# Nanobody variants against Sutterella stringent starvation protein B

The surface this nanobody covers on Sutterella stringent starvation protein B is a patch of strands and adjoining loops, where tryptophan, histidine, methionine and valine side chains lie beside several acidic residues.

Target sequence: MTQPLRSIRAKLIESVREYCAEHFLRPYIWVDVDDACLVPFEYVTEGMIILDVDDEAVRGLELTDELLTFEARFGDSVEPMQVVVPLNRIVHAAPAETPEEGASFMVKPTHPDLRAEILGEEKPAETVSAPQPHRPMRIK

Starting nanobody: QLQLVESGGGLVQAGGSMRLSCAASGTIFFYYMGWHRQAPGKQRELVAKIFQGRTEYDDSVKGRFTISRDNTKNTVYLQMNSLKVEDTAVYYCAAKSLFDPDEIYWGQGTQVTVSS

Predicted complex (target, then binder):
């Protein structure tokens, strides 16, 4: 059960997403990437990544007071990737079609406890004698 | 169109200090702001950049130069301490758009001359 959002940053990001859904616009977020972000690093330019967070572009999107998480495919990859963005790293949220018309935020450091939680461990996926290509693993 | 006007350059003795200012014609909130310099016969190089509270410096100026910004005045500063003759250059203010990577604006530059 998802708890109600209490932070103004989280509420504003959700409001941008809702506005975009109502008006058939694409909700984008601009992320100042630090070592707590789990993003496709090949698409990071000068420390920034822009992400489409439309329900049609992502799967399993969850927005909490501290994190935005979802799965998405990037480029020609067959496998979806888990994306994790601390809300403190989101600079701006807006419709792609009108990027100046959105909500902007001061970037803050990721809290050490949250960073440790995100970067904690995952075991390597079991290697099966599968004929299929290797899948990306979560960063840990 | 964002316009940038540098000021504060001039002549200073080695070991001295100088503060450059870059006044923008509009809000700088959505821009990566920076200072670049070009010495005679050399290519223009990044000196410092700032986005919100995050700063980055060229190794040659770390510990001596400080970039800062005042969003209420749409102004970026470069405080230069412990100046060396090799810091002599034309200093340019730059603004790069958060939304469009091809949108970059430059000032006309201000000369900084450090005498021994």
């Amino acid at each position: 059960m998802t708890q109600p959002l209490r932070s103004i940053r989280a509420k504003l990001i959700e409001s941008v997403r809702e506005y975009c859904a109502e008006h058939f616009l694409r909700p984008y977020i601009w992320v100042d990437v630090d070592d707590a972000c789990l993003v496709p690093f090949e698409y990071v330019t000068e420390g920034m990544i822009i992400l489409d967070v439309d329900d049609e572009a992502v799967r399993g999107l969850e927005l909490t007071d501290e994190l935005l998480t979802f799965e998405a495919r990037f480029g020609d990859s067959v496998e979806p990737m888990q994306v994790v963005v601390p809300l403190n790293r989101i600079v701006h949220a807006a419709p792609a079609e009108t990027p100046e018309e959105g909500a902007s935020f001061m970037v803050k450091p990721t809290h050490p406890d949250l960073r440790a939680e995100i970067l904690g461990e995952e075991k390597p996926a079991e290697t099966v004698s599968a004929p299929q290509p290797h899948r990306p693993m979560r960063i840990k | 169109q964002l316009q940038l006007v540098e000021s504060g350059g001039g002549l200073v003795q080695a070991g001295g200090s100088m503060r450059l200012s870059c006044a923008a014609s509009g809000t700088i909130f959505f821009y990566y702001m920076g200072w670049h310099r070009q010495a005679p016969g050399k290519q223009r190089e990044l000196v410092a950049k700032i986005f919100q509270g995050r700063t980055e410096y060229d190794d040659s100026v770390k510990g001596r130069f400080t970039i800062s910004r005042d969003n209420t005045k749409n102004t970026v500063y470069l405080q230069m301490n412990s100046l060396k003759v090799e810091d002599t250059a034309v200093y340019y203010c730059a603004a790069k758009s958060l939304f469009d990577p091809d949108e970059i604006y430059w000032g006309q530059g201000t000369q900084v001359t450090v005498s021994s």

All structures and binding changes here are computed predictions, with nothing measured. Numbering runs sequentially along each chain and follows no antibody scheme.

At the start, the binder's CDR1 sets F29, F30 and Y32 against target S104, H92 and M48, respectively. CDR2 contributes F51, Q52 and R54, and CDR3 adds K96, L98 and F99. Each variant is compared with the template, meaning the best design so far.

## L98M

For L98M, predicted binding to the target is much higher. In CDR3, leucine lies against target W30 and M48, while methionine keeps W30 and trades M48 for V91 and H92. Its longer, flexible chain may settle more easily on these strands. Binder F29 also gains target V91, and binder Y32 gains target E46. L98M enters the template.

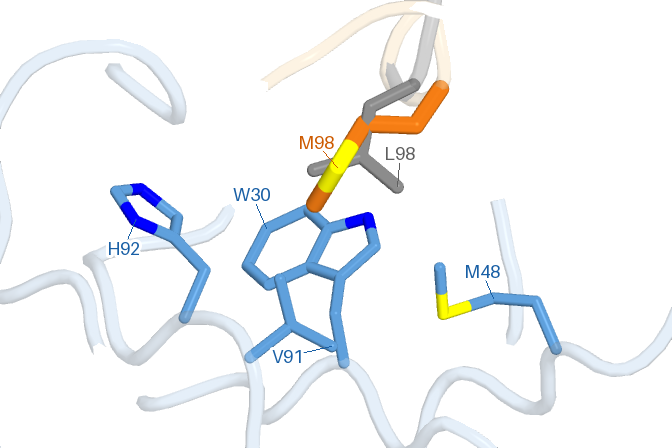
L98M with target W30, M48, V91 and H92, showing the old side chain in gray, the new in orange and target residues in blue. Here and below, any dashes link polar atoms that lie close in one sampled model; some don't hold up in repeat predictions, and the text doesn't count them.

## F29A/F51H/K96N

Our model estimates that F29A/F51H/K96N sharply diminishes binding. In the template, binder F29 covers target V91 and S104 through M106, binder F51 meets target M48, and binder K96 forms a salt bridge with target E46. The variant cannot be placed reliably, so its contacts are unknown. Losing hydrophobic surface and a charge pair together is a plausible cause.

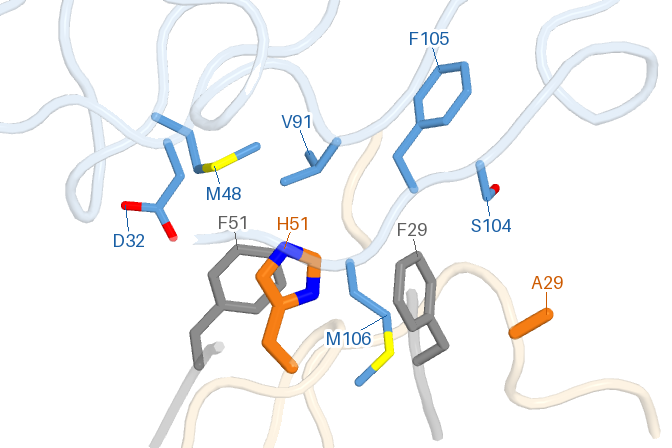
F51H and F29A with target M48, V91, S104 and M106.

## Y32F/M98I/P101L

When Y32F/M98I/P101L is introduced, the modelled complex is tighter. Without its hydroxyl, binder residue 32 touches target M48 as well as E46. I98 gives up target V91 and H92 for M48 and adds a backbone hydrogen bond to target W30. L101 reaches target T45, where proline had no stable partner. Any of these could help, and all three are carried forward.

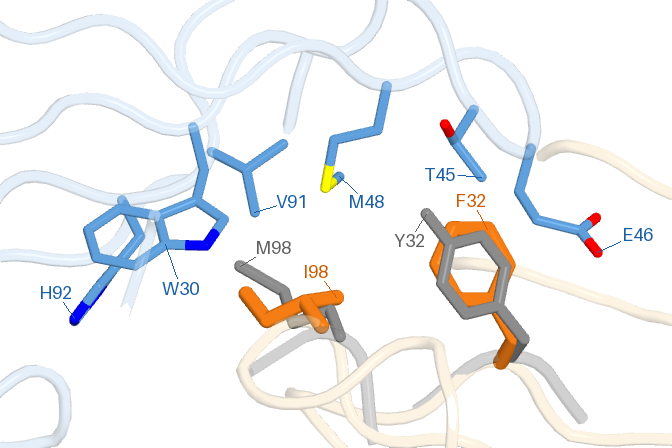
M98I and Y32F with target W30, E46, M48, V91 and H92.

## F32I

Predicted binding with F32I holds. Isoleucine stays against target E46 but loses target M48, suggesting that a sizeable nonpolar side chain suffices at this CDR1 position. The template keeps F32.

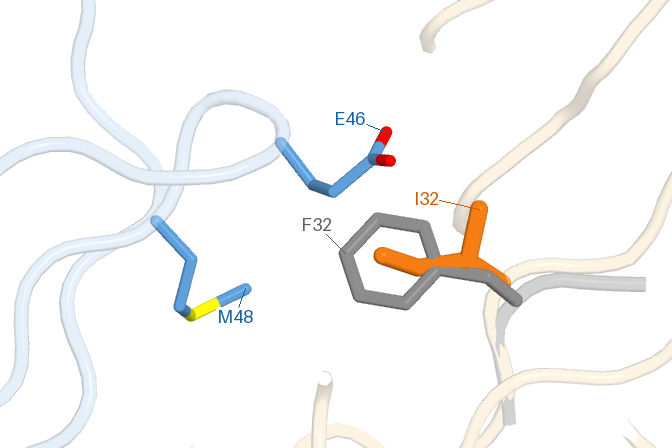
F32I beside target E46 and M48.

## F29D/F99L/L101Q

For F29D/F99L/L101Q, computed binding is much lower. D29 abandons target S104 and M106, and Q101 only grazes target T45 and I50. L99 retains the ring's packing partners, target W30, H92, P99 and E100, but loses a backbone hydrogen bond to target K140. A carboxylate probably suits the methionine surface poorly, though its effect is not isolated.

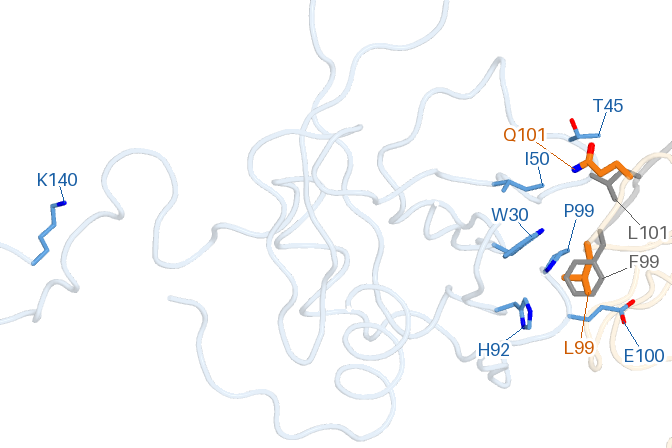
F99L and L101Q with target W30, T45, H92, P99 and E100.

## K96R/I98V/D100S

The model estimates that K96R/I98V/D100S greatly reduces binding. These CDR3 replacements alter the lysine paired with target E46, shorten the isoleucine on target W30 and M48, and remove an aspartate that hardly meets the target. No dependable pose emerges, so contacts cannot explain the result.

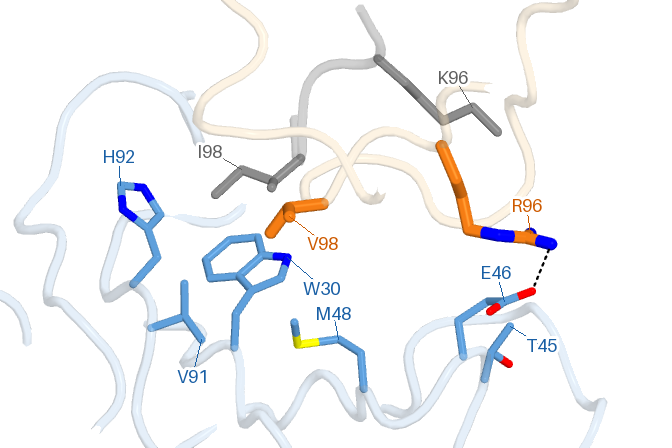
I98V and K96R with target W30, E46 and M48.

## F30D/K49N/R54S

With F30D/K49N/R54S, the predicted complex is far weaker. Binder F30 rested on target H92 and S104, whereas aspartate offers only a hydrogen bond to S104. In CDR2, the salt bridges from K49 to target E46 and from R54 to target D32 disappear, and the binder shifts. Removing two positive charges while adding a negative one likely works against this acidic patch.

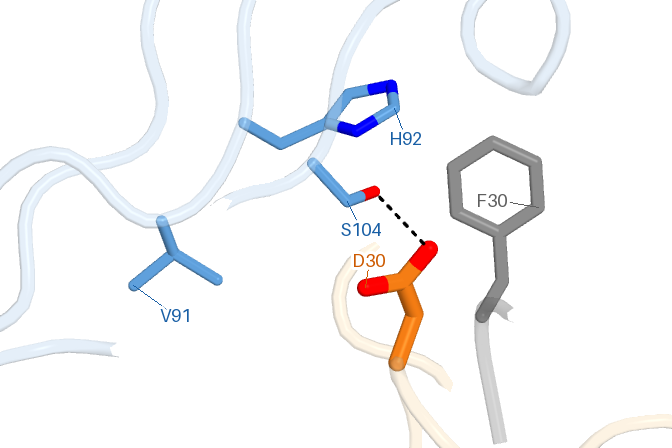
F30D near target V91, H92 and S104.

## F32S

Modelled binding with F32S worsens. Serine loses target M48 and scarcely reaches target E46. Isoleucine also lost M48 without a clear penalty, so the likelier problem is too little nonpolar bulk against E46.

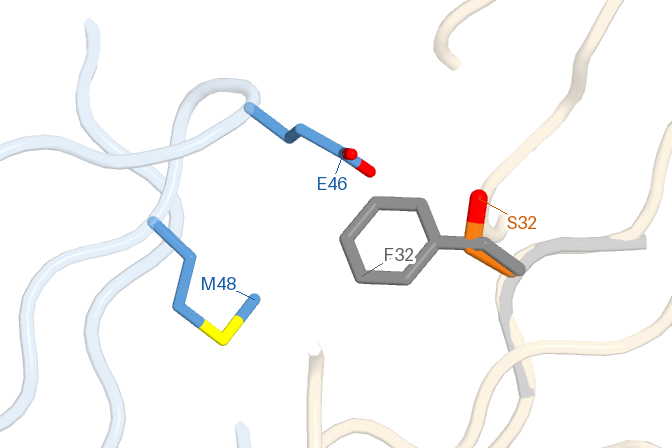
F32S beside target E46 and M48.

## G53E/T55I/E103Y

For G53E/T55I/E103Y, expected binding is steady. Binder positions 53 and 55 in CDR2 and 103 in CDR3 have no lasting target contact beforehand, and afterward only E53 brushes target M106. They appear peripheral, and the template stays unchanged.

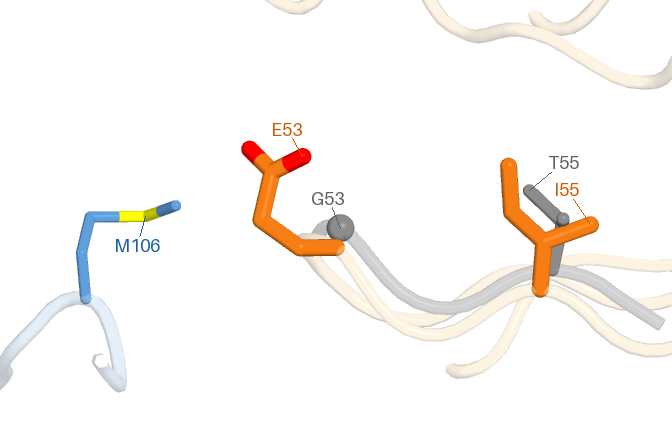
G53E and T55I with target M106.

## F99T

Our model estimates that F99T strongly diminishes binding. Threonine keeps target W30 and P99 but loses H92, E100 and the backbone bond to K140. Binder F30 also leaves target H92, and binder L101 leaves target T45. This single replacement suggests that the ring both spans the target's strands and loop and supports neighboring contacts.

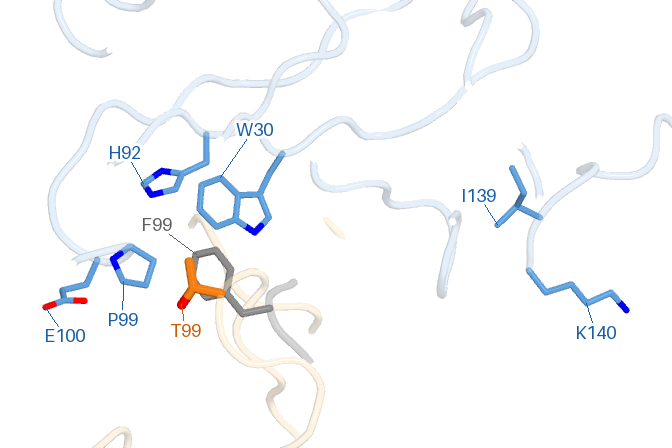
F99T among target W30, H92, P99 and E100.

## G53E/D100Y/L101S

When G53E/D100Y/L101S is introduced, the computed complex is tighter. Binder D100 only skimmed target I139 and K140, but tyrosine lies against target P99 and hydrogen-bonds to target E100. S101 gives up target T45, and E53 has no stable contact. Exchanging an acid for a hydrogen-bonding ring near a glutamate could explain the gain, although no variant tests it alone. All three join the template.

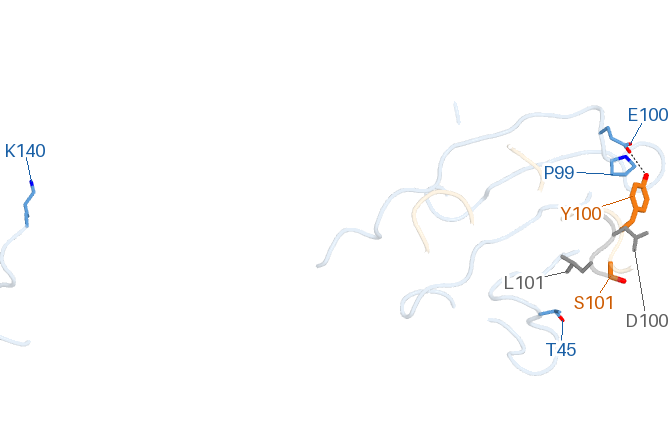
D100Y and L101S with target T45, P99, E100 and K140.

## K49R/Q52V/E53Y

Predicted binding with K49R/Q52V/E53Y worsens greatly. R49 preserves the salt bridge to target E46, and Y53 gains contact with target V107. Binder Q52, however, had hydrogen-bonded to the backbone of target F105 and V107 while lying along M106 and V107. Valine's short, nonpolar side chain cannot make those bonds, which may be the main cost.

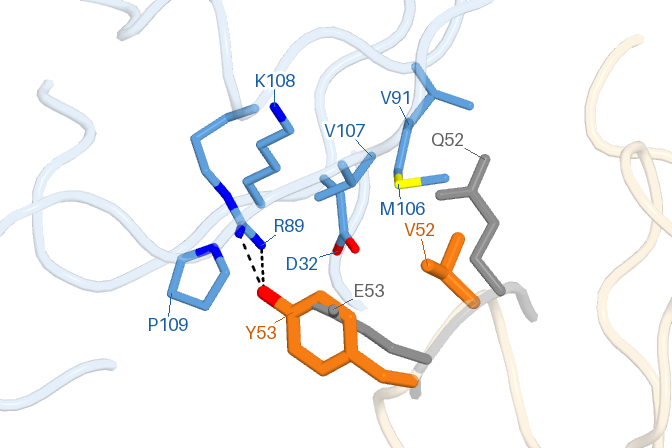
Q52V and E53Y with target D32, M106 and V107.

## F99V

For F99V, modelled binding is much lower. Like threonine, valine retains target W30 and P99 while losing H92 and E100. Since polar and nonpolar residues of similar shape both fare badly, reach seems to matter here.

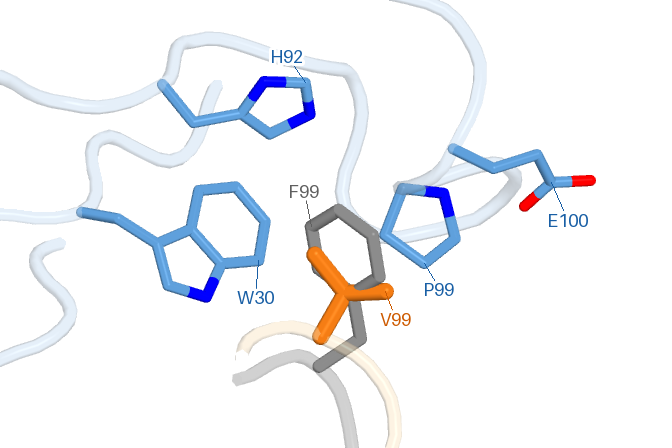
F99V among target W30, H92, P99 and E100.

## F29T/F99K/Y100G

The model estimates that F29T/F99K/Y100G severely reduces binding. T29 keeps target M106 but loses S104, K99 loses target W30 and P99, and G100 forfeits the tyrosine's contacts with target P99 and E100. Binder K49 also loses its salt bridge. Any attraction between the new lysine and target E100 apparently cannot make up for three missing rings.

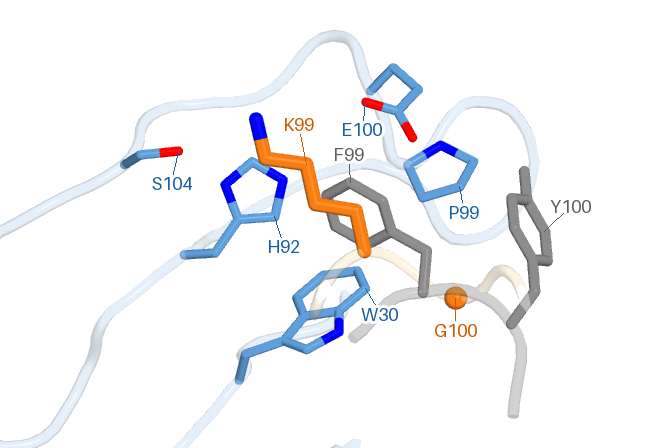
F99K and Y100G with target W30, H92, P99 and E100.

## Q52R/K96R/S101F

With Q52R/K96R/S101F, the predicted complex is much weaker. R96 still pairs with target E46, and F101 gains target T45, M48 and I50. R52 loses the glutamine's bonds to the target backbone, and the binder moves. Arginine can donate hydrogen bonds too, but may be too long to make these.

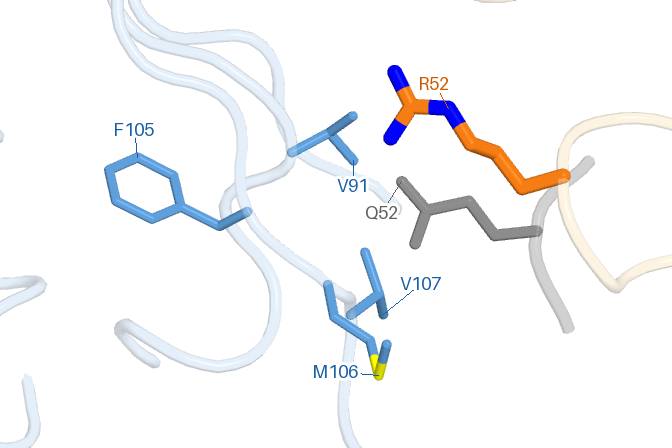
Q52R near target V91, F105, M106 and V107.

## F29W/F32N/K49Y

Computed binding with F29W/F32N/K49Y falls steeply. W29 keeps target S104 and M106, but N32 loses target M48 and hardly meets E46. Y49 touches target E46 without the lysine's salt bridge. Poorer packing and charge pairing around that glutamate are a reasonable explanation.

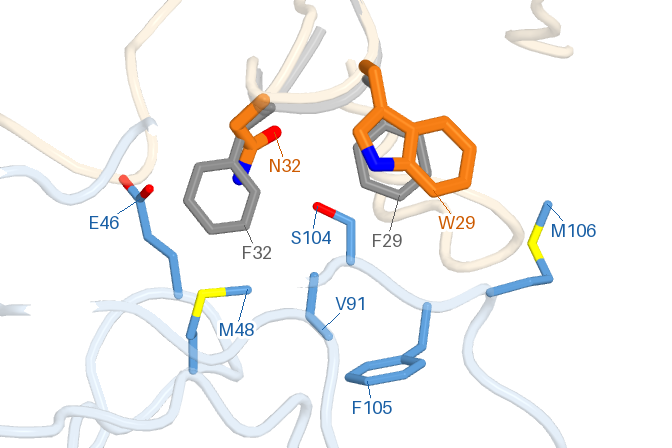
F29W and F32N with target E46, M48, S104 and M106.

## F29L/R54K/F99L

For F29L/R54K/F99L, predicted binding is far lower. Both leucines retain their predecessors' partners. K54 still pairs with target D32, though its hydrogen bond moves from the backbone of target E46 to that of V33. These direct contacts explain little. Elsewhere, binder F30, F32 and K49 lose target S104, M48 and E46, respectively, hinting at a looser overall fit.

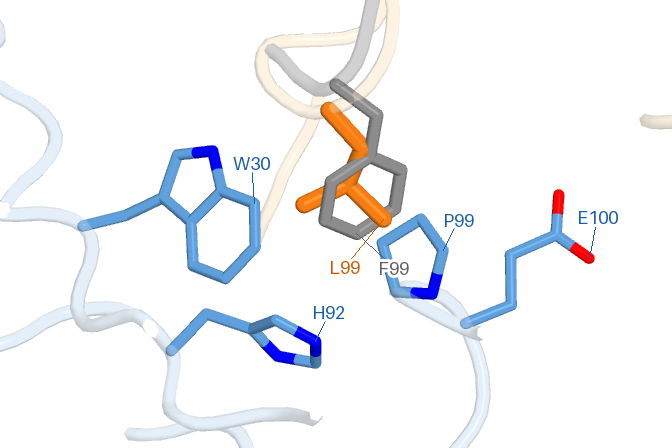
F99L among target W30, H92, P99 and E100.

## F32V/F51R/E53Y

Our model estimates that F32V/F51R/E53Y greatly diminishes binding. V32 loses both target E46 and M48. R51 keeps target M48, loses V91, and adds a salt bridge to D32 and a bond to the E46 backbone, while binder Y53 meets target M106. Binder R54 now sits near the like charge of target R89, and binder I98 stops packing against target W30. The new polar contacts apparently do not repay these disruptions.

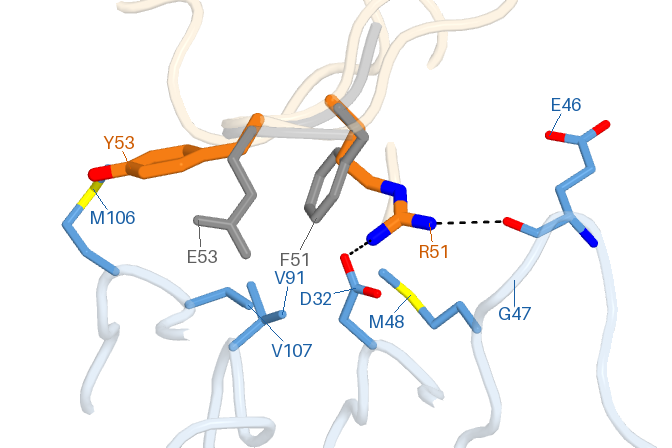
F51R and E53Y with target D32, E46, M48, V91 and M106.

## The resulting design: Y32F/G53E/L98I/D100Y/P101S

The best design is the template reached with G53E/D100Y/L101S. It has a confidently modelled interface and is predicted to bind far better than the start.

Final sequence: QLQLVESGGGLVQAGGSMRLSCAASGTIFFYFMGWHRQAPGKQRELVAKIFQERTEYDDSVKGRFTISRDNTKNTVYLQMNSLKVEDTAVYYCAAKSIFYSDEIYWGQGTQVTVSS

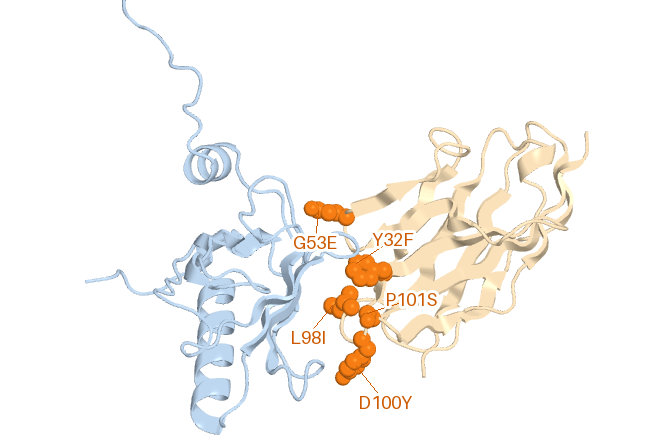
The whole final complex, with the target pale blue, the binder pale orange and side chains that differ from the start as orange spheres.

## What this target wants

The predictions favor large hydrophobic side chains over target W30, M48, V91 and H92. Binder F99 has the clearest support, since either small replacement alone is very costly. Beside it, methionine outperforms leucine at binder 98, and I98 and Y100 each belong to a favorable combination. Binder 32 accepts phenylalanine or isoleucine. Binder F29, F30 and F51 complete the packing, though they change only alongside other replacements.

The favored polar contacts, also inferred from combined replacements, are binder Q52 with the backbone of target F105 and V107, binder R54 with target D32, and binder K49 and K96 with target E46. Binder positions 53, 55, 101 and 103 appear more permissive.

The predictions argue against shrinking binder F99, putting a small polar residue at 32, replacing Q52, swapping the CDR1 rings for acids, or stripping the positive charges that face the target's acidic residues.